Tuning an antibody against a Streptomyces carrier domain

The target is a carrier domain-containing protein from an unclassified Streptomyces, and the sequence here may be just one domain of it. The binder is an antibody Fv.

Target sequence: MTTTVGREAIEKFVTDALAGLGVDREAITPGAMLDDLEVDSLDLLELCQSIKLELGIPVRPKDFDGLESIAEVLELCARKDGTA

Starting antibody: VH: EVQLQESGPSLVKPSQTLSLTCSVTGDSVKSHAWSWIRKFPGNKLEYMGYINLYGKTNYHPSLKSRISITRDTSKNQYYLQLNSVTTEDTATYYCARVQGDYWGQGTSVTVSS VL: DIVLTQSPATLSVTPGDSVSLSCRASQSVDLLLHWYQQKSHESPRLLIKYATQRMSGIPSRFSGSGSGTDFTLSINSVETEDFGMYFCQQLEDLPFTFGGGTKLEIK

The predicted pose of the binder on its target:
Amino acid sequence: MTTTVGREAIEKFVTDALAGLGVDREAITPGAMLDDLEVDSLDLLELCQSIKLELGIPVRPKDFDGLESIAEVLELCARKDGTA
Amino acid sequence: EVQLQESGPSLVKPSQTLSLTCSVTGDSVKSHAWSWIRKFPGNKLEYMGYINLYGKTNYHPSLKSRISITRDTSKNQYYLQLNSVTTEDTATYYCARVQGDYWGQGTSVTVSS
Amino acid sequence: DIVLTQSPATLSVTPGDSVSLSCRASQSVDLLLHWYQQKSHESPRLLIKYATQRMSGIPSRFSGSGSGTDFTLSINSVETEDFGMYFCQQLEDLPFTFGGGTKLEIK
Repeated sequence: MTTTVGREAIEKFVTDALAGLGVDREAITPGAMLDDLEVDSLDLLELCQSIKLELGIPVRPKDFDGLESIAEVLELCARKDGTA
Repeated sequence: EVQLQESGPSLVKPSQTLSLTCSVTGDSVKSHAWSWIRKFPGNKLEYMGYINLYGKTNYHPSLKSRISITRDTSKNQYYLQLNSVTTEDTATYYCARVQGDYWGQGTSVTVSS
Repeated sequence: DIVLTQSPATLSVTPGDSVSLSCRASQSVDLLLHWYQQKSHESPRLLIKYATQRMSGIPSRFSGSGSGTDFTLSINSVETEDFGMYFCQQLEDLPFTFGGGTKLEIK
């Protein structure tokens, strides 16, 4: 890929995807914990696939193991976006 | 409601290029990744490839040398071009959202002299 | 390519019977497996996403289970509208292959 998606676009996409899964949009902040938002492993799987297929960022479900917050999800995506 | 509609020729001669259009309503082509899938006689489905939000494509390796998936976001359409067709390319062609939740009705294409 | 093997190729049943359709992958696809129904002259309809998640509007008599390499689509008390073809699809790795299908037909 000759261009990266970029941090702002990643944040918007992730926010929209989580809202689409039923998470209250106002609760989606970088510091929010995935458990507090009731985002389960199946929700994360769907989010991961959406990021990979829609944005072209090479994340895998196992990359999300151990992540606890929205900020950590965003940082993972930004890292993978820079190497893709 | 999201709706997809395939259009294009039903008959193509061997060695020609098959060109199909998928028209999308109820959603923006720019907002999702979009696929082409085909079903051969005998009920065998083949995933051909997809185009993502930024226009980047991913193709079935066996088709990579002759397939092209493109889009026109101003027309809310995306396209399949398959070069150098043979009778083996006779199939029903579907456009679909990459998640698999919305499909077009399918268009039957016969490759024959 | 990841090969998906569906069995049996044909299930002949009477309405009211309960059935299980198998999909086996040549390597692990984790939970990245979808189930589709396709009736004559229709496009595929997504029934179950990610192995177990039934799509909105799909009757509760349909359920999916499994992970890794072995997956099952179960239909409790088959109804007449359920007859048709059933396909699995993996989304682990390109090409996102489909199984060969199981035909569910009336006995």

The site is largely helical, mixing nonpolar Leu42, Leu45, Leu53 and Leu55 with polar Gln49 and acidic Glu46 and Glu54. Antibody residues carry H: for heavy or L: for light and are numbered sequentially along each chain; unprefixed residues belong to the target. All structures and binding effects are computed rather than measured, and may be mistaken. Each mutant is compared with the parent sequence, meaning the best design so far.

1. With valine in place of H:Tyr54 and phenylalanine in place of L:Leu31, predicted binding is weaker. The tyrosine lies against Val5 and Leu55, whereas valine reaches only Val5. Phenylalanine merely grazes Leu45, which leucine packs against. Either loss of nonpolar contact could be responsible.

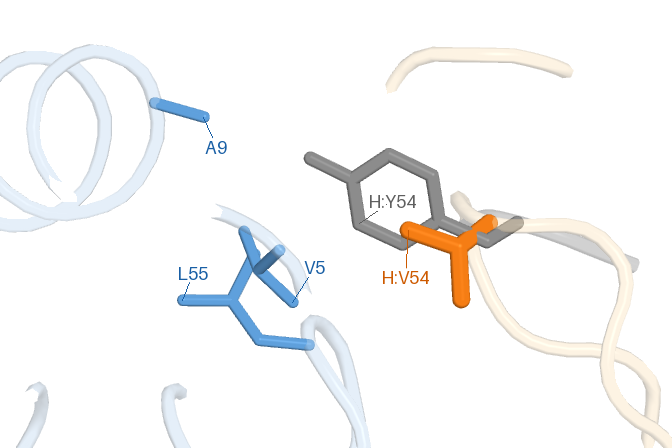
Valine in place of H:Tyr54 near target Val5 and Leu55, with the old side chain gray, the new one orange and target residues blue. Each close-up shows one of several predicted models, with close polar atoms joined by dashes; only those that persist from model to model count as bonds in the text.

2. Valine in place of L:Leu32 is inferior by the score. Leucine spans Leu45 and Gln49, but the shorter valine keeps only Gln49. A new backbone hydrogen bond from L:Leu91 to Lys52 apparently cannot compensate.

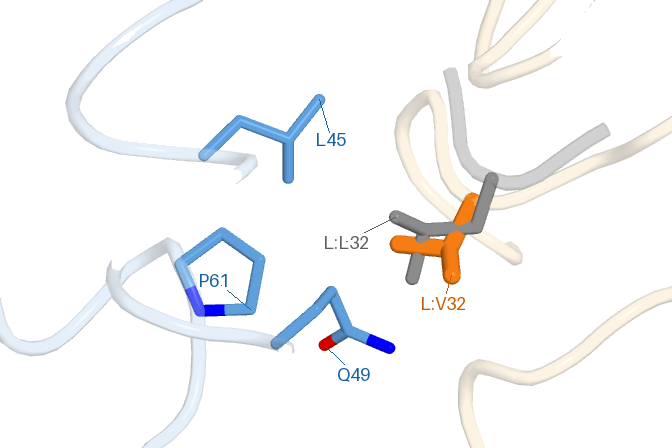
Valine in place of L:Leu32, with Leu45, Gln49 and Pro61.

3. Methionine in place of H:Leu53, with arginine in place of L:Lys49, leaves predicted binding about the same. Methionine keeps the contacts with Phe13 and Glu54 and adds Leu55, while arginine preserves the salt bridge to Glu46. Both conserve the original chemistry, and the parent sequence stays.

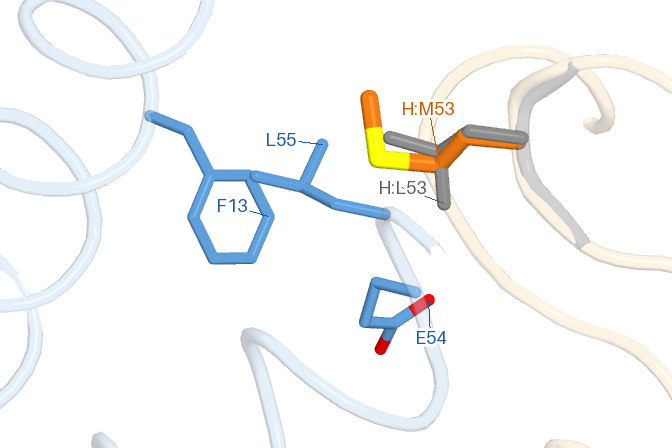
Methionine in place of H:Leu53, with Phe13, Glu54 and Leu55.

4. Proline in place of H:Leu53 weakens predicted binding. Contact with Phe13 disappears, as does the hydrogen bond between this residue's backbone and that of Glu54. Proline has no amide hydrogen and restricts the loop's shape, either of which might cost that bond.

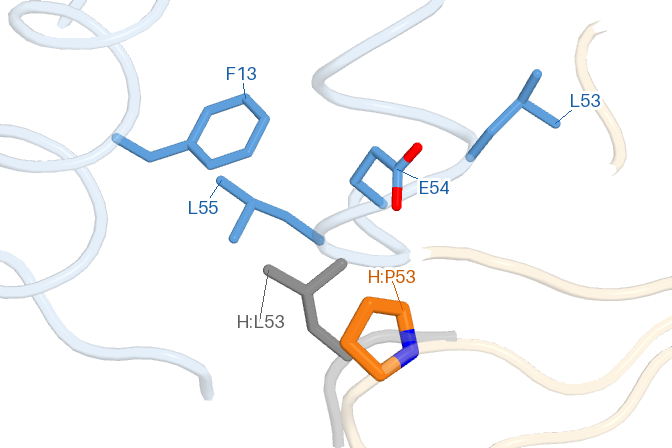
Proline in place of H:Leu53, with Phe13, Glu54 and Leu55.

5. A mutant with threonine in place of H:Val98 and phenylalanine in place of L:Leu32 is far inferior by the score. In the parent sequence, these positions meet Leu53 and the Leu45/Gln49 pair, respectively. The mutant cannot be placed reliably on the target, so contacts offer no explanation.

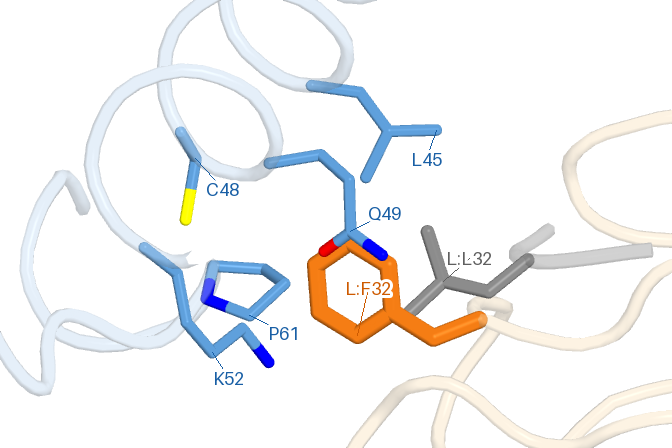
Phenylalanine in place of L:Leu32, with Leu45, Gln49 and Lys52.

6. Predicted binding is weaker with glycine in place of H:Val98. Without a side chain, this position hardly reaches Leu53. H:Ala33 picks up contact with that leucine, and H:Asn52 bonds to the Leu55 backbone, but lost packing or a looser loop probably outweighs these gains.

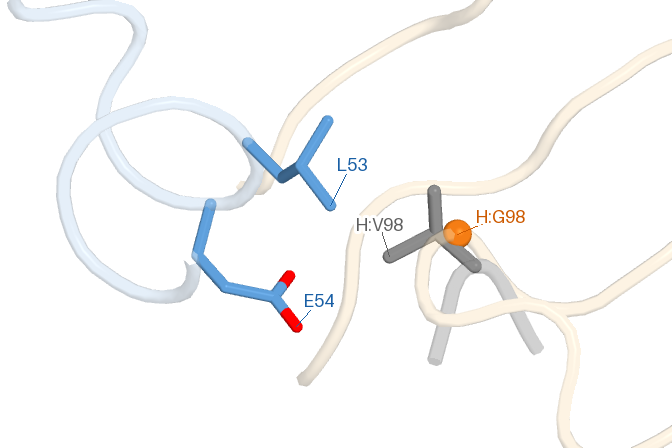
Glycine in place of H:Val98, with Leu53 and Glu54.

7. Isoleucine in place of H:Val98 and asparagine in place of L:Leu31 together score about level with the parent sequence, which is retained. Isoleucine, branched and nonpolar like valine, still rests on Leu53. Asparagine only brushes Leu42 and Leu45, suggesting that close packing by L:Leu31 is dispensable.

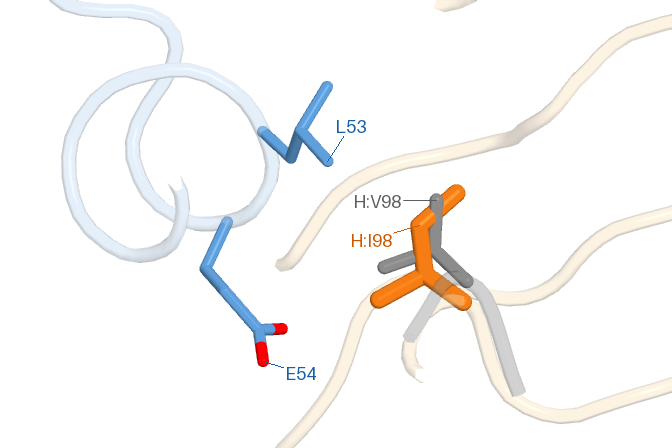
Isoleucine in place of H:Val98, with Leu53 and Glu54.

8. With aspartate in place of H:Lys56 and phenylalanine in place of H:Gln99, predicted binding is stronger. The ring trades glutamine's hydrogen bond to Glu54 for broad packing across Gln49, Ser50, Leu53 and Glu54. Neither residue at H:56 makes a steady contact, although removing positive charge could act at a distance. The effects cannot be separated, and both replacements enter the parent sequence.

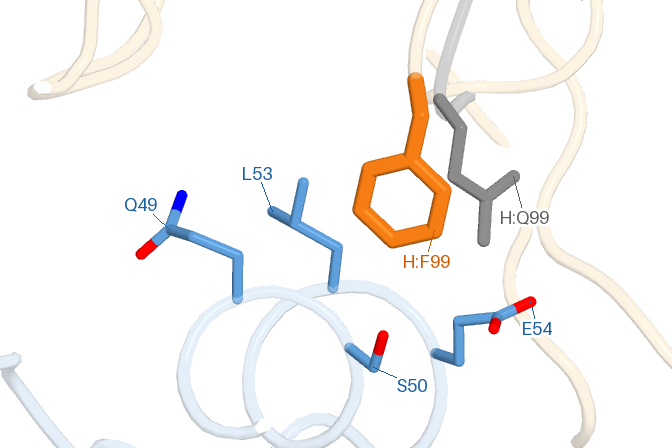
Phenylalanine in place of H:Gln99, with Gln49, Ser50, Leu53 and Glu54.

9. Methionine in place of H:Tyr50, with proline in place of L:Leu91, makes little difference to the score. Methionine takes over the packing on Leu53, so a ring seems unnecessary there. Proline's backbone bonds to Gln49, which leucine only skims, but H:Phe99 loses contact with that residue. Neither replacement is kept.

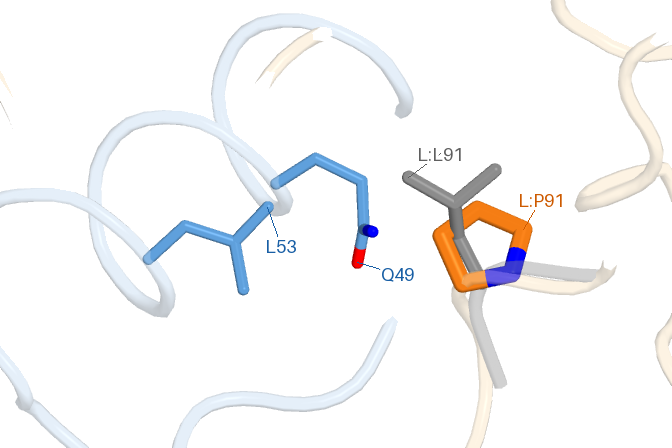
Proline in place of L:Leu91, with Gln49 and Leu53.

10. Glutamine in place of H:Leu53 leaves predicted binding essentially unchanged and is not adopted. It gives up Phe13, meets Leu55 and preserves the backbone bond with Glu54. Set beside the proline mutant, this suggests that the backbone matters more here than the Phe13 contact.

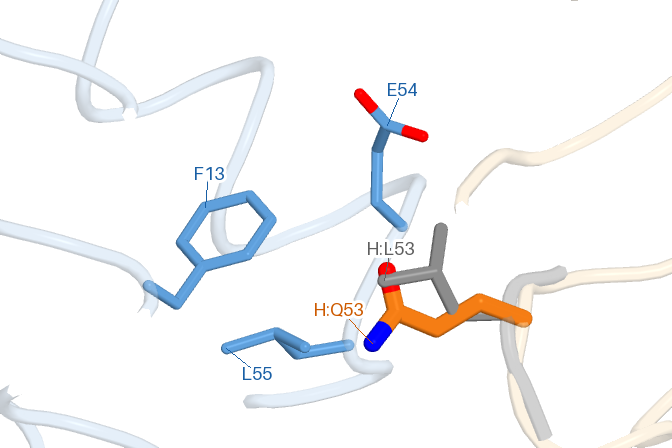
Glutamine in place of H:Leu53, with Phe13, Glu54 and Leu55.

11. Arginine in place of L:Gln53 is superior by the score. It keeps glutamine's contact with Leu42 and adds salt bridges to Asp40 and Asp43. A long side chain with a positive tip suits a leucine flanked by acids, which probably explains the gain. This mutant becomes the parent sequence.

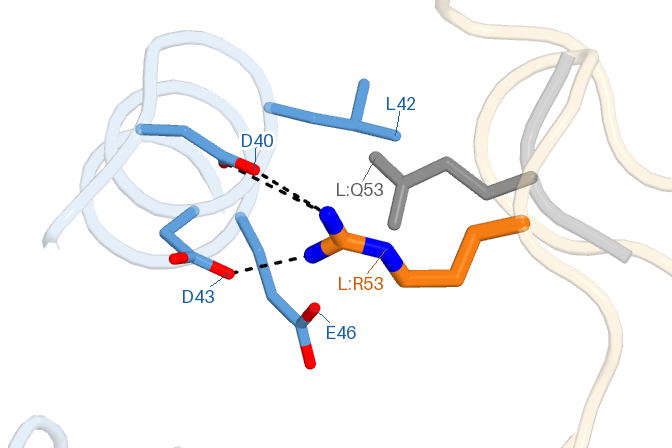
Arginine in place of L:Gln53, with Asp40, Leu42, Asp43 and Glu46.

12. Histidine in place of H:Val98 and serine in place of H:Phe99 make predicted binding far weaker. Histidine presses on Leu53, which valine now only grazes, but serine retains none of the ring's contacts. H:His32 also loses its hydrogen bond to Glu54. Crowding at one position and an emptied surface at the other may both contribute.

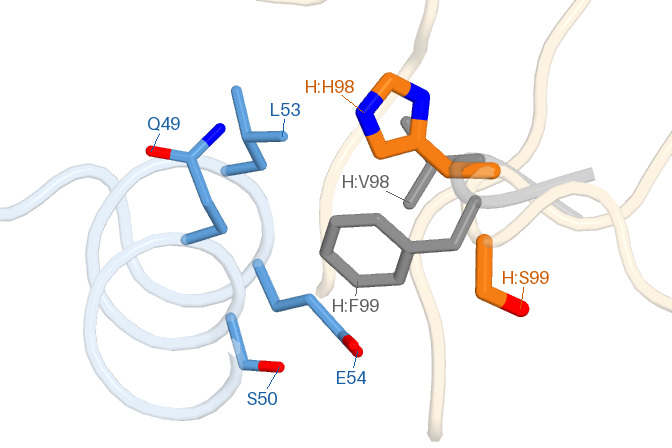
Histidine in place of H:Val98 and serine in place of H:Phe99, with Gln49, Ser50, Leu53 and Glu54.

13. The mutant with serine in place of H:Tyr54 and phenylalanine in place of L:Arg53 is inferior by the score. Serine abandons Val5 and Leu55. Phenylalanine still covers Leu42 but has no charge to pair with Asp40 and Asp43. Both losses are plausible causes.

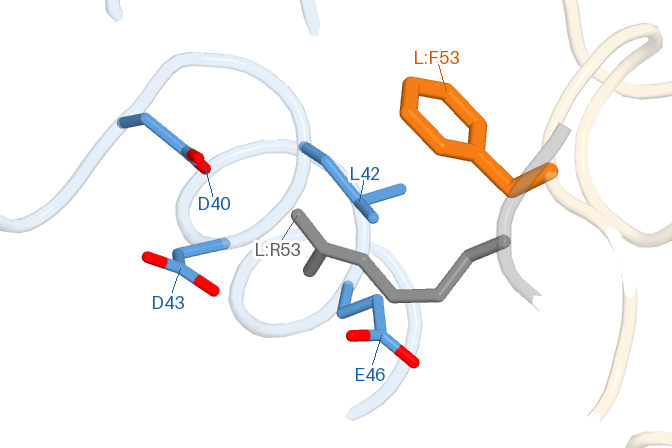
Phenylalanine in place of L:Arg53, with Asp40, Leu42 and Asp43.

14. Predicted binding hardly moves with isoleucine in place of L:Leu91 and tyrosine in place of L:Phe96. Tyrosine sits on Leu53 as phenylalanine does. Isoleucine lacks the backbone bond to Gln49 that leucine makes in the current parent sequence, hinting that this bond counts for little. Both are set aside.

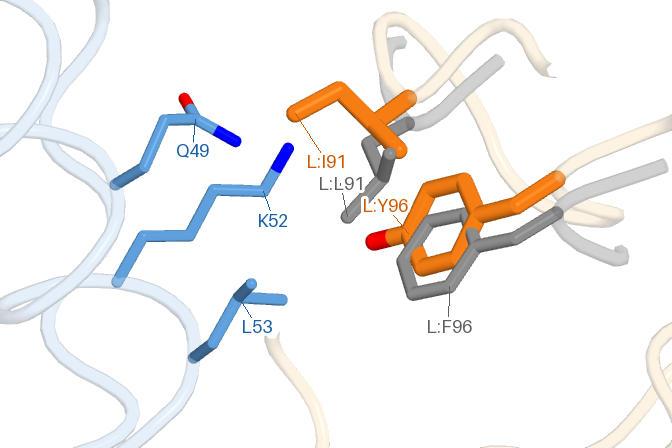
Isoleucine in place of L:Leu91 and tyrosine in place of L:Phe96, with Gln49, Lys52 and Leu53.

15. Arginine in place of H:His32, with tyrosine in place of H:Val98, is far inferior by the score. Despite its favorable charge, arginine scarcely reaches Glu54, and histidine's hydrogen bond is lost. Tyrosine contacts Leu53 and Glu54, while the backbone-to-backbone bond between H:Leu53 and Glu54 disappears. The added bulk may disturb the fit around that glutamate.

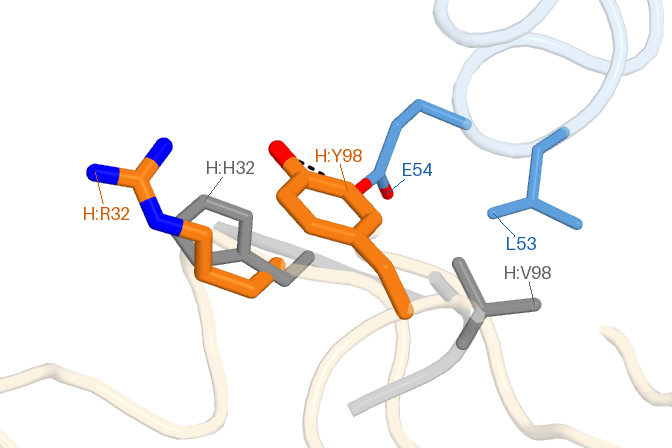
Arginine in place of H:His32 and tyrosine in place of H:Val98, with Leu53 and Glu54.

16. Isoleucine in place of H:Leu53 and proline in place of H:Tyr54 give stronger predicted binding. Isoleucine keeps Phe13 and the Glu54 backbone bond while adding Leu55. Proline holds Leu55 and exchanges Val5 for Thr3, and H:Asp56 now bonds to the Thr3 backbone. Proline may steady the loop in a useful shape, but neither replacement is tested alone. Both join the parent sequence.

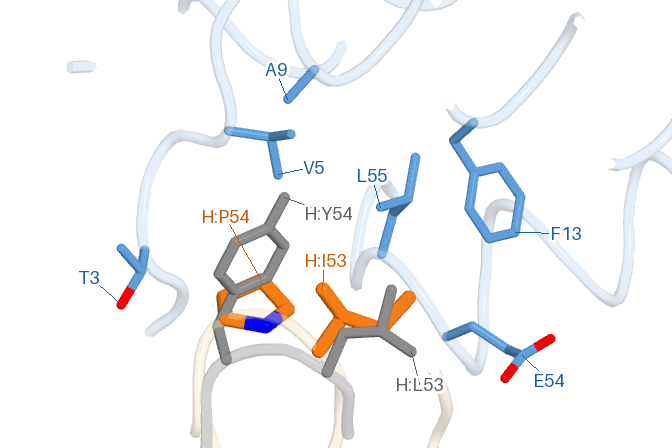
Isoleucine in place of H:Leu53 and proline in place of H:Tyr54, with Thr3, Phe13, Glu54 and Leu55.

17. With glycine in place of H:Ser31 and valine in place of H:Phe99, the score is about the same. Glycine, like serine, only skims Glu54. Valine sheds nearly all the ring's packing, while H:Val98 regains Leu53. The contacts do not readily explain so small an effect, and the parent sequence stands.

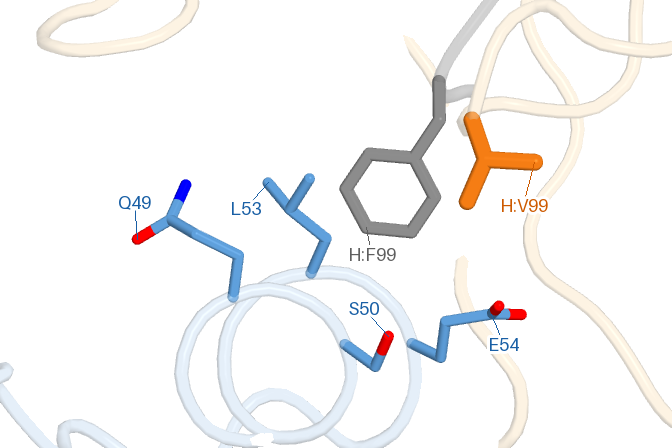
Valine in place of H:Phe99, with Gln49, Ser50, Leu53 and Glu54.

18. Alanine in place of H:Ser31 has no clear effect on predicted binding and is not kept. Both side chains make only glancing contact with Glu54, so the hydroxyl seems to contribute little.

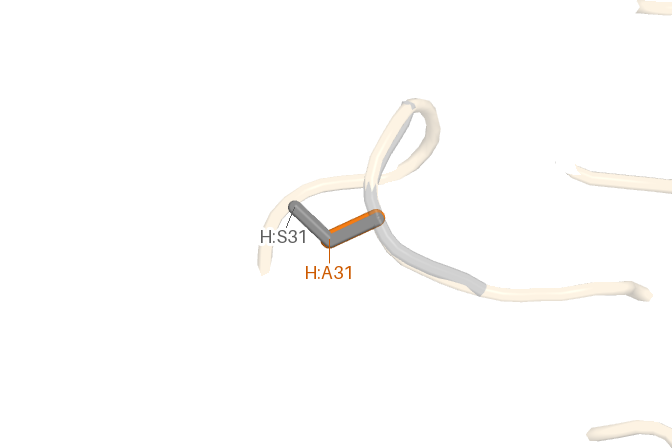
Alanine in place of H:Ser31, with no target residue close enough to be drawn.

The best design overall is mutant 16, carrying H:Ile53, H:Pro54, H:Asp56, H:Phe99 and L:Arg53. It is far superior to the starting antibody by the score, and its interface is modelled with confidence.

Final antibody: VH: EVQLQESGPSLVKPSQTLSLTCSVTGDSVKSHAWSWIRKFPGNKLEYMGYINIPGDTNYHPSLKSRISITRDTSKNQYYLQLNSVTTEDTATYYCARVFGDYWGQGTSVTVSS VL: DIVLTQSPATLSVTPGDSVSLSCRASQSVDLLLHWYQQKSHESPRLLIKYATRRMSGIPSRFSGSGSGTDFTLSINSVETEDFGMYFCQQLEDLPFTFGGGTKLEIK

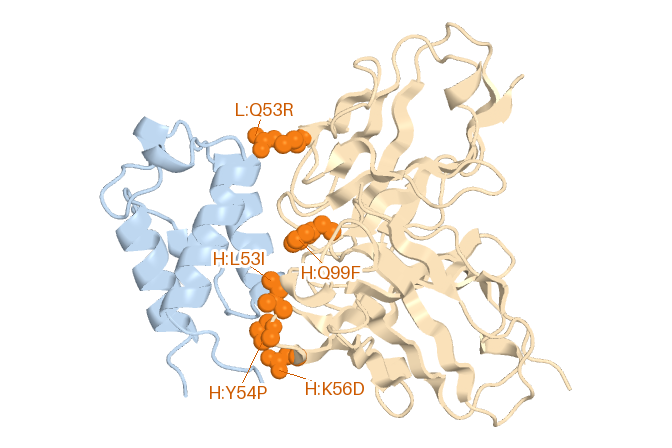
The whole final complex, with the target pale blue, the antibody pale orange and side chains that differ from the start as orange spheres.

The predictions favor surrounding Glu54 with hydrogen bonds from H:His32 and the backbones of H:Ala33 and H:Ile53. They favor nonpolar cover for target Leu53 from H:50, H:99 and L:96, with modest, branched valine or isoleucine at H:98. Phenylalanine gives broad packing at H:99, though valine appears tolerable. H:Pro54 and H:Asp56 extend the interface to Thr3.

On the light chain, the predictions favor leucine at L:32 against Leu45 and Gln49, with L:Tyr50 packing on the same helix. Positive side chains suit the acidic patch: lysine or arginine at L:49 for Glu46, and arginine at L:53 for Asp40 and Asp43, the only gain traced to a single replacement.

They disfavor proline at H:53, valine at L:32 and glycine at H:98. Rings or threonine at H:98, arginine at H:32, serine at H:99 and phenylalanine at L:32 also warrant caution, although each appears only alongside another replacement.